# Side-chain replacements in a minibinder against a YcgL domain protein

## The starting design

The starting design is a helical minibinder of 91 residues, modelled against the YcgL domain-containing protein I596_163 from Xanthomonadales. All structures and binding effects described here are computed, and none is measured.

Target sequence, possibly one domain of the protein: MDCFVYKSVRKNDTYIFLRDEEGFDVLPAPLAEQLGELAFVIALQLSPERKLAREDVNVVMRNLHEQGFHLQLPLPDDSFMMGPS

Starting binder sequence: LEGQVVDVILLVMLLLGVRPPESEVREFARRIAGVEDDERARRAFVEFFYEVLRKYGVRGFSRGQIEEYRREAFDEILRILRMIWRARRNQ

Predicted complex (target, then binder):
């Protein structure tokens, strides 16, 4: 399955995966407003055999199939939350 | 356009679980934009890609999985580089 990855220009380390190239209409309006301008990054082929470091590819593929997009947020940094290592 | 090269590298590294400093990636992007030869650019990227993975640590991926990401990343990077090189030749 093809997916098209865009980066939010406004929000650091925030990416949106779309099922359709330039298929921004599937994004809920509040989310589209938060993301602001989107810049194309890369097209990827997703399959059950493809490994993603922090997410299950099957979850990403299901979201793309069911709603047309998958939002990837930066991981929280535990050190910034509550203090020293 | 150089910023697009940075975006490709940062995303692909994130998908591999690696987070190099953005300044290091930007420095590489500037350097590779000046390499106006497909094969020299590919060798430079391969060297940079694996140096980053070794320095910052990649875990849980097979060699084939890593190669797939590298190939996809460079395919998009080369497309961007060709646009940069064409623009420079028209000046």
């Amino acid at each position: 399955m093809d997916c098209f990855v865009y980066k939010s220009v406004r929000k650091n380390d925030t990416y949106i995966f779309l099922r359709d190239e330039e298929g921004f209409d599937v994004l809920p309006a509040p989310l589209a407003e938060q993301l602001g301008e989107l810049a194309f990054v890369i097209a990827l082929q997703l399959s059950p055999e493809r490994k993603l470091a922090r997410e299950d590819v099957n979850v990403v593929m299901r979201n793309l199939h069911e709603q047309g997009f998958h939002l990837q947020l930066p991981l929280p940094d535990d050190s910034f939350m509550m203090g020293p290592s | 356009l150089e910023g697009q090269v940075v975006d490709v590298i940062l995303l692909v590294m994130l998908l591999l679980g690696v987070r190099p400093p953005e300044s290091e990636v930007r420095e590489f992007a500037r350097r590779i934009a000046g390499v106006e030869d497909d094969e020299r650019a590919r060798r430079a990227f391969v060297e940079f890609f694996y140096e980053v993975l070794r320095k910052y640590g990649v875990r849980g991926f097979s060699r084939g999985q890593i190669e797939e990401y590298r190939r996809e990343a460079f395919d998009e990077i080369l497309r961007i580089l060709r646009m940069i090189w064409r623009a420079r030749r028209n000046q």

The binder rests on the target mainly through helices 1 and 4. In helix 1, D7, V8, L11 and L14 cover a strand surface formed by the target's V5, Y15 and V41, while L15 makes a main-chain hydrogen bond with target A53. Just beyond, the binder's R19 pairs with target D13. The binder's F61 and its helix 4 residues Q65, E68, Y69 and E72 meet the target loop carrying R50, K51 and A53, and E76, further along that helix, lies against target I42.

Each step makes one replacement in the current lead, the best design up to that point.

## E76L

For E76L, predicted binding to the target is much lower, and the replacement is dropped. The glutamate in helix 4 lies against target I42, which might seem a natural partner for leucine, yet the variant cannot be placed on the target with confidence. The glutamate may supply something beyond nonpolar contact.

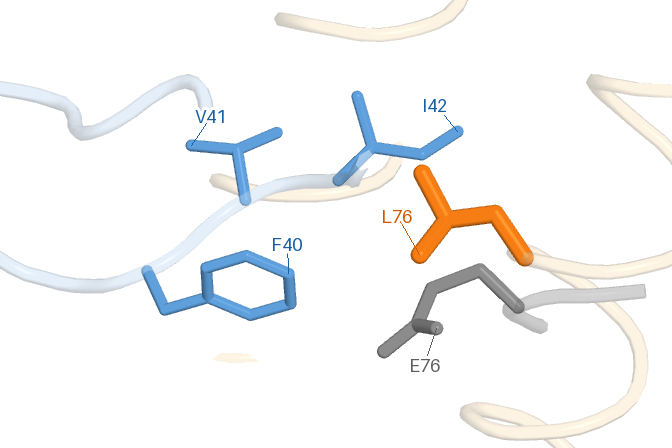
E76L, laid onto the earlier design's pose near target F40, V41 and I42, with the old side chain gray, the new one orange and target residues blue. The close-ups each come from a single predicted structure, whose polar contacts are dashed; some don't hold up in repeat predictions, and the text doesn't count them.

## E72Q

The computed outcome of E72Q is no real change in binding, so the starting design remains the lead. The helix 4 glutamate forms a salt bridge with target R50, and glutamine makes a hydrogen bond to the same arginine. A neutral polar partner appears to be sufficient here.

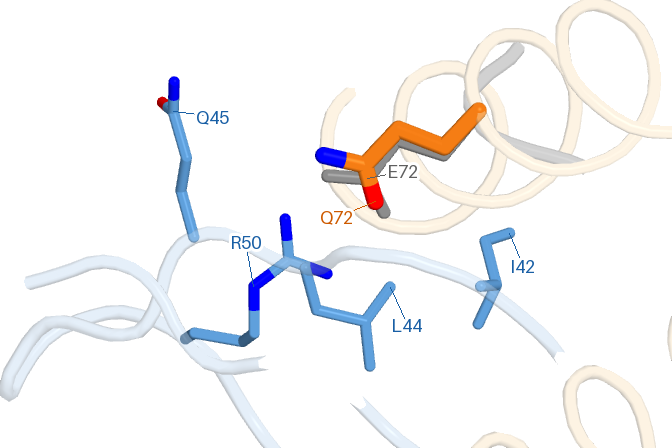
E72Q beside target L44, Q45 and R50.

## L11I

Modelling suggests that the binder loses a great deal of affinity with L11I, which is set aside. Leucine reaches from helix 1 to the target's V5, Y15 and V41, whereas the isoleucine variant has no reliable bound position. Since the two residues are isomers, shape is the likely issue: isoleucine branches next to the backbone, moving its bulk closer to the helix.

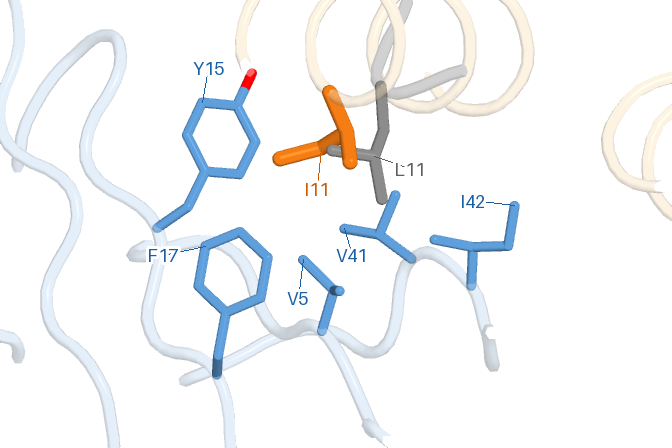
L11I among target V5, Y15, F17 and V41.

## V46R

In the V46R variant, predicted recognition of the target improves, and this design becomes the current lead. Neither valine nor arginine makes a lasting target contact from this position in helix 3. Elsewhere, the binder's Q65 gains a hydrogen bond to the backbone of target E49. The effect may be indirect, and the contacts do not establish its cause.

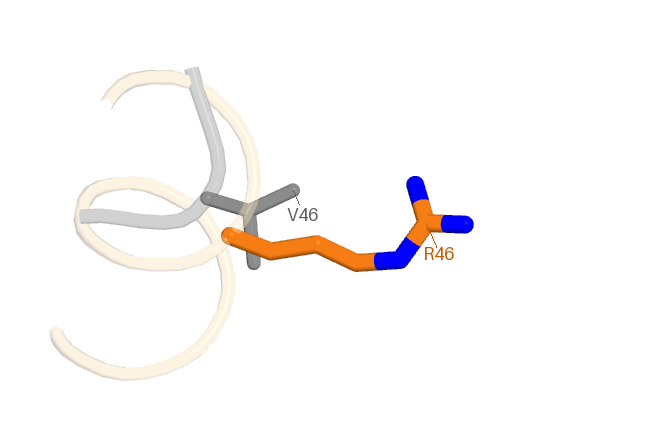
V46R, with no target residue close enough to be drawn.

## L11M

The predicted affinity of L11M shows a decline from the current lead, and leucine stays. Methionine keeps the contacts with target V5, Y15 and V41 and also reaches F17, but the bond from binder Q65 to target E49 disappears. Touching more of the target is not enough, perhaps because the longer, more flexible chain fits less snugly.

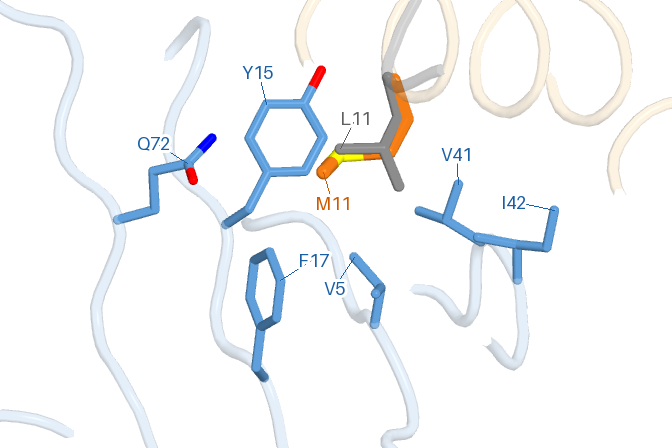
L11M among target V5, Y15, F17 and V41.

## L15F

The L15F variant seems, in the model, to bind about as strongly as the current lead, and it is not adopted. The main-chain bond from this helix 1 position to target A53 survives, and the ring adds contacts with target F17, L44 and L52. Meanwhile, the binder's Q65 and E72 lose backbone hydrogen bonds to target E49 and Q45, respectively, and its E68 no longer lies against target R50. Gains on one helix may be offset by losses on the other.

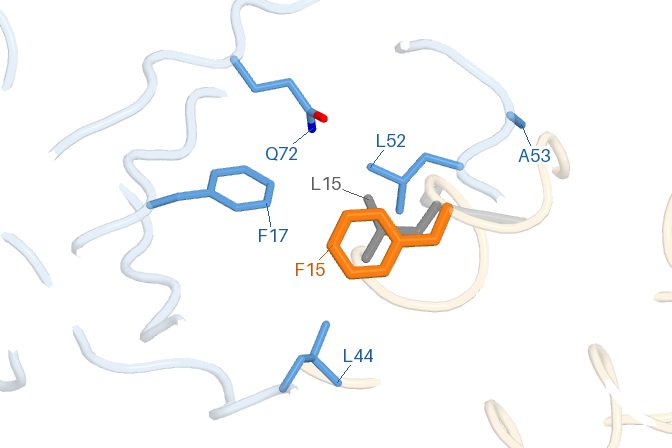
L15F near target F17, L44, L52 and A53.

## V8S

For V8S, computed binding is lower, and valine is retained. Valine in helix 1 makes a nonpolar contact with target V41, which serine exchanges for a hydrogen bond to that residue's backbone. The binder's D7 also loses its close packing with target K7. The new bond probably does not repay the loss of hydrophobic cover.

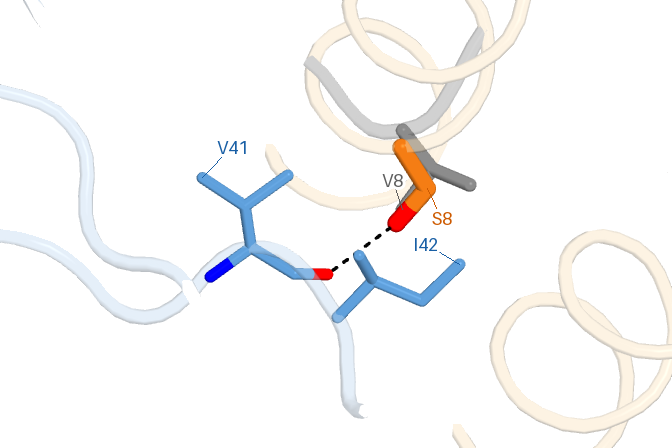
V8S beside target V41 and I42.

## E68Y

The predicted result of E68Y is essentially unchanged binding, and the lead keeps its glutamate. Tyrosine still lies along target R50 from helix 4, but trades the salt bridge for a hydrogen bond to the backbone of target Q45. The binder's E72 loses its own bonds to both Q45 and R50. The tyrosine appears to take over part of its neighbour's role without adding to it.

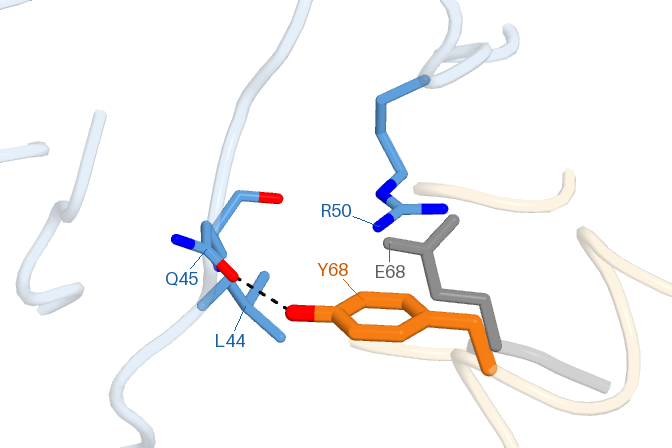
E68Y beside target L44, Q45 and R50.

## L14K

Modelling indicates that the binder gains affinity with L14K, which joins V46R in the current lead. Leucine at this helix 1 position touches target Y15 and R54. Lysine keeps the Y15 contact and also lies along target D13 and Q72, forming a salt bridge with D13 and hydrogen bonds to the D13 backbone and to Q72. It plausibly suits the site because its hydrocarbon stem can cover the aromatic ring while its charged tip reaches polar partners.

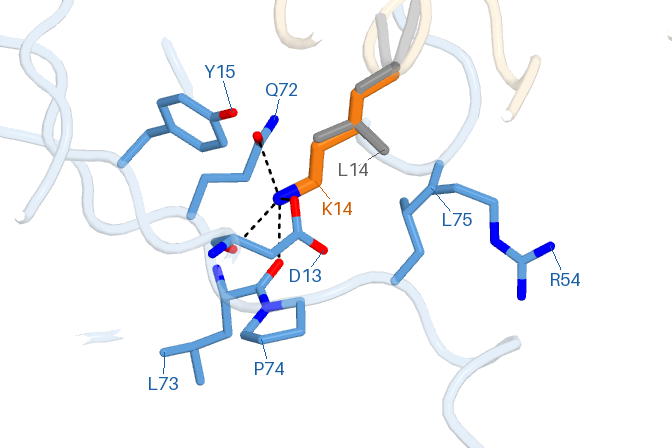
L14K among target D13, Y15, R54 and Q72.

## K14Y

In the K14Y variant, modelled recognition is poorer than in the current lead, so lysine stays. Tyrosine contacts target Y15, R54 and Q72 and donates a hydrogen bond to the backbone of target L73, while binder Q65 gains contact with target K51. The links to target D13 and the hydrogen bond to Q72 are gone, however, which suggests that they are worth more than the ring's packing.

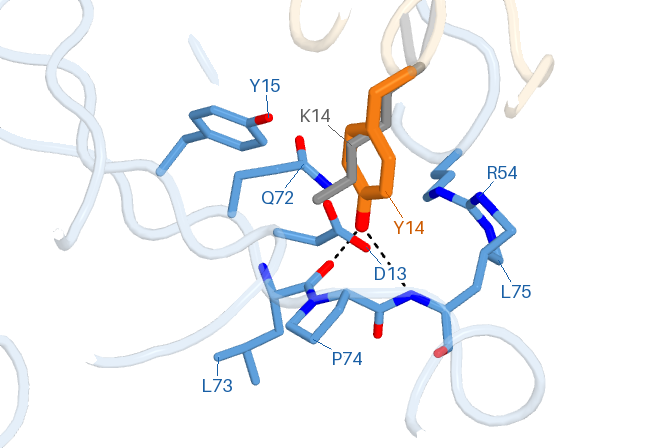
K14Y among target D13, Y15, R54, Q72 and L73.

## E72K

E72K brings a decline in predicted affinity and is not carried forward. In the lead, the glutamate touches target L44, bonds to the Q45 backbone and pairs with R50, whereas lysine only grazes target I42 and A43. The binder's E68 loses its packing with R50, and its R19 loses a salt bridge that the lead makes to target D78. A positive charge is probably unwelcome so near the target's arginine.

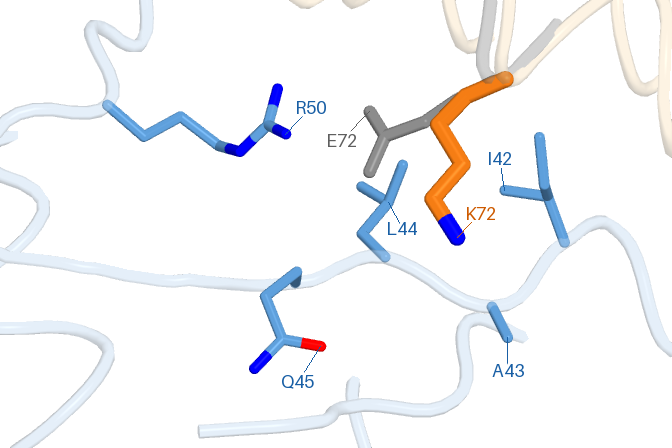
E72K near target I42, A43, L44, Q45 and R50.

## L16M

The L16M variant is expected to bind about as strongly as the current lead, which stays as it is. Either side chain merely brushes target A53 from helix 1. Binder Q65 gains contact with target K51, while binder K14 loses its packing against target Y15 and Q72, and the salt bridge from binder R19 to target D78 lapses. These shifts have little net effect, as might be expected from a replacement at the rim of the interface.

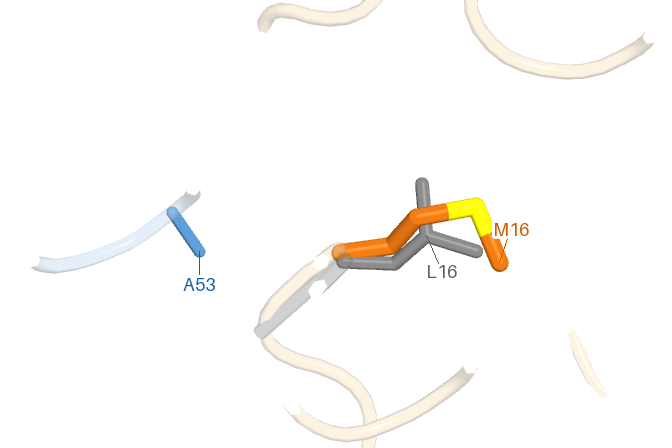
L16M beside target A53.

## E76N

For E76N, predicted binding is far lower, and glutamate is kept. Asparagine still touches target I42, although binder E72 loses contact with target L44. These small changes do not explain so large a drop. Leucine and asparagine both remove a negative charge, which may be what matters, but no salt bridge to the target is seen from E76.

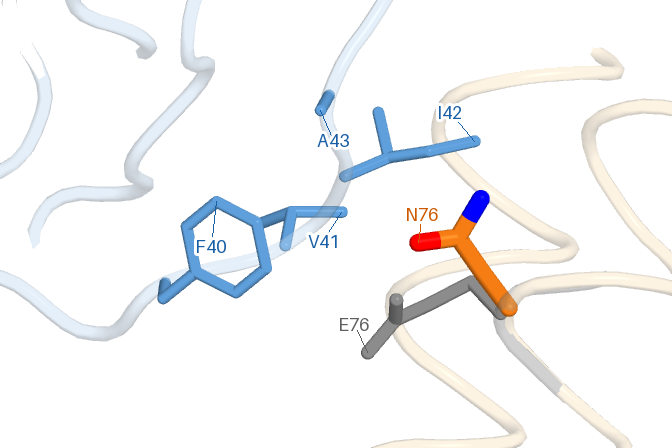
E76N near target F40, V41, I42 and A43.

## L11V

The computed outcome of L11V is a loss of binding, and the lead is unchanged. Valine still meets target Y15 and V41 but no longer reaches V5. One helical turn away, binder K14 loses its packing with target D13 and its hydrogen bond to target Q72. The shorter side chain seems to leave the patch underfilled and unsettle its neighbour.

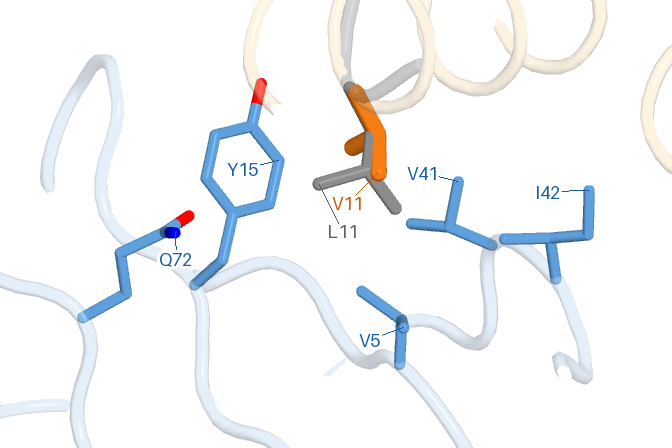
L11V among target V5, Y15 and V41.

## E72Y

Modelling suggests a large loss of affinity with E72Y, which is discarded. Tyrosine lies against target L44, Q45 and R50 but reproduces neither the glutamate's backbone hydrogen bond nor its salt bridge. The salt bridges from binder D7 and R19 to target K7 and D78, respectively, also disappear. The ring may be too bulky here, disturbing how the whole binder sits.

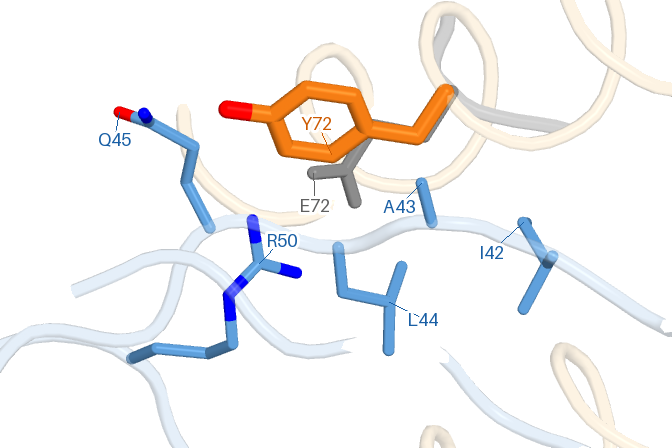
E72Y beside target L44, Q45 and R50.

## E72S

In the E72S variant, predicted recognition is on a par with the current lead, and glutamate remains. Serine gives up the contacts with target L44 and Q45 but forms a hydrogen bond to R50. Glutamate, glutamine and serine all bond to this arginine, while lysine and tyrosine do not, so that link may matter more than length or negative charge.

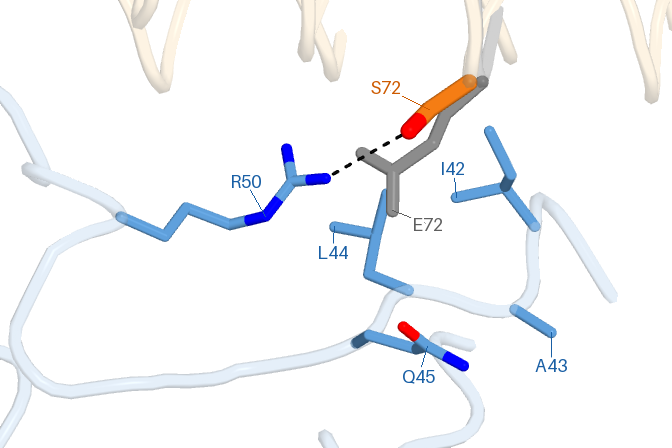
E72S near target L44, Q45 and R50.

## L11T

With L11T, computed affinity falls below that of the current lead, and leucine is again retained. Like valine, threonine touches target Y15 and V41 and misses V5, and it brings a hydroxyl into a largely nonpolar patch. Binder D7 loses contact with target V41, and binder K14 loses its packing and backbone bond with target D13. All the replacements tried here point to a site that is selective for leucine's shape.

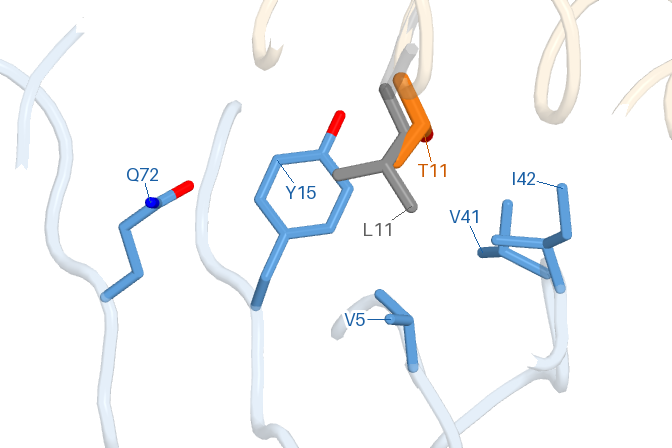
L11T among target V5, Y15 and V41.

## K14S

The K14S variant appears in the model to bind less strongly than the current lead, and it is not kept. Serine preserves the hydrogen bond to target Q72 but reaches neither D13 nor Y15. In helix 4, E68 loses its packing with target R50, and E72 its bond to the target's Q45 backbone. Polarity alone seems insufficient at position 14, where leucine, tyrosine and serine all lack lysine's pairing with D13.

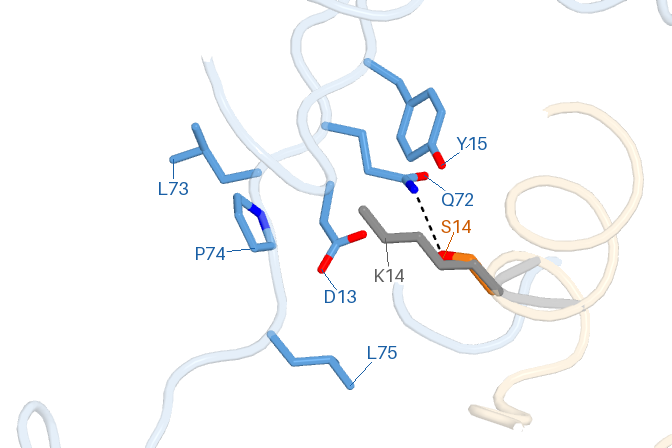
K14S near target D13, Y15 and Q72.

## The final design

The best design carries V46R and L14K. It is predicted to bind far better than the starting design, and its interface is modelled with confidence.

Final binder sequence: LEGQVVDVILLVMKLLGVRPPESEVREFARRIAGVEDDERARRAFREFFYEVLRKYGVRGFSRGQIEEYRREAFDEILRILRMIWRARRNQ

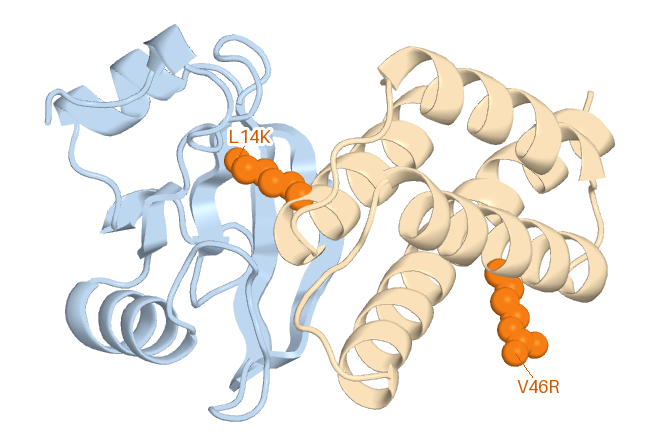
The whole final complex, with the target pale blue, the binder pale orange and the side chains that differ from the start as orange spheres.

## What this target wants from a binder

On helix 1, the predictions favor leucine at position 11 over the target's V5, Y15 and V41, a nonpolar residue such as valine at position 8, and lysine at position 14 to span target Y15, D13 and Q72. Binder positions 15 and 16 tolerate phenylalanine and methionine, respectively, without predicted benefit.

On helix 4, they favor glutamate at position 76, beside target I42, and a residue at position 72 that can bond to target R50, whether glutamate, glutamine or serine. Position 68 accepts glutamate or tyrosine. Away from the interface, arginine is preferred to valine at binder position 46, for reasons that remain unclear. The binder's D7, R19, F61, Q65 and Y69 also contact the target, but their preferences are untested.

The predictions argue most strongly against isoleucine at binder position 11, tyrosine at 72, and leucine or asparagine at 76. They also disfavor methionine, valine or threonine at 11, serine at 8, lysine at 72, and giving up the lysine at 14.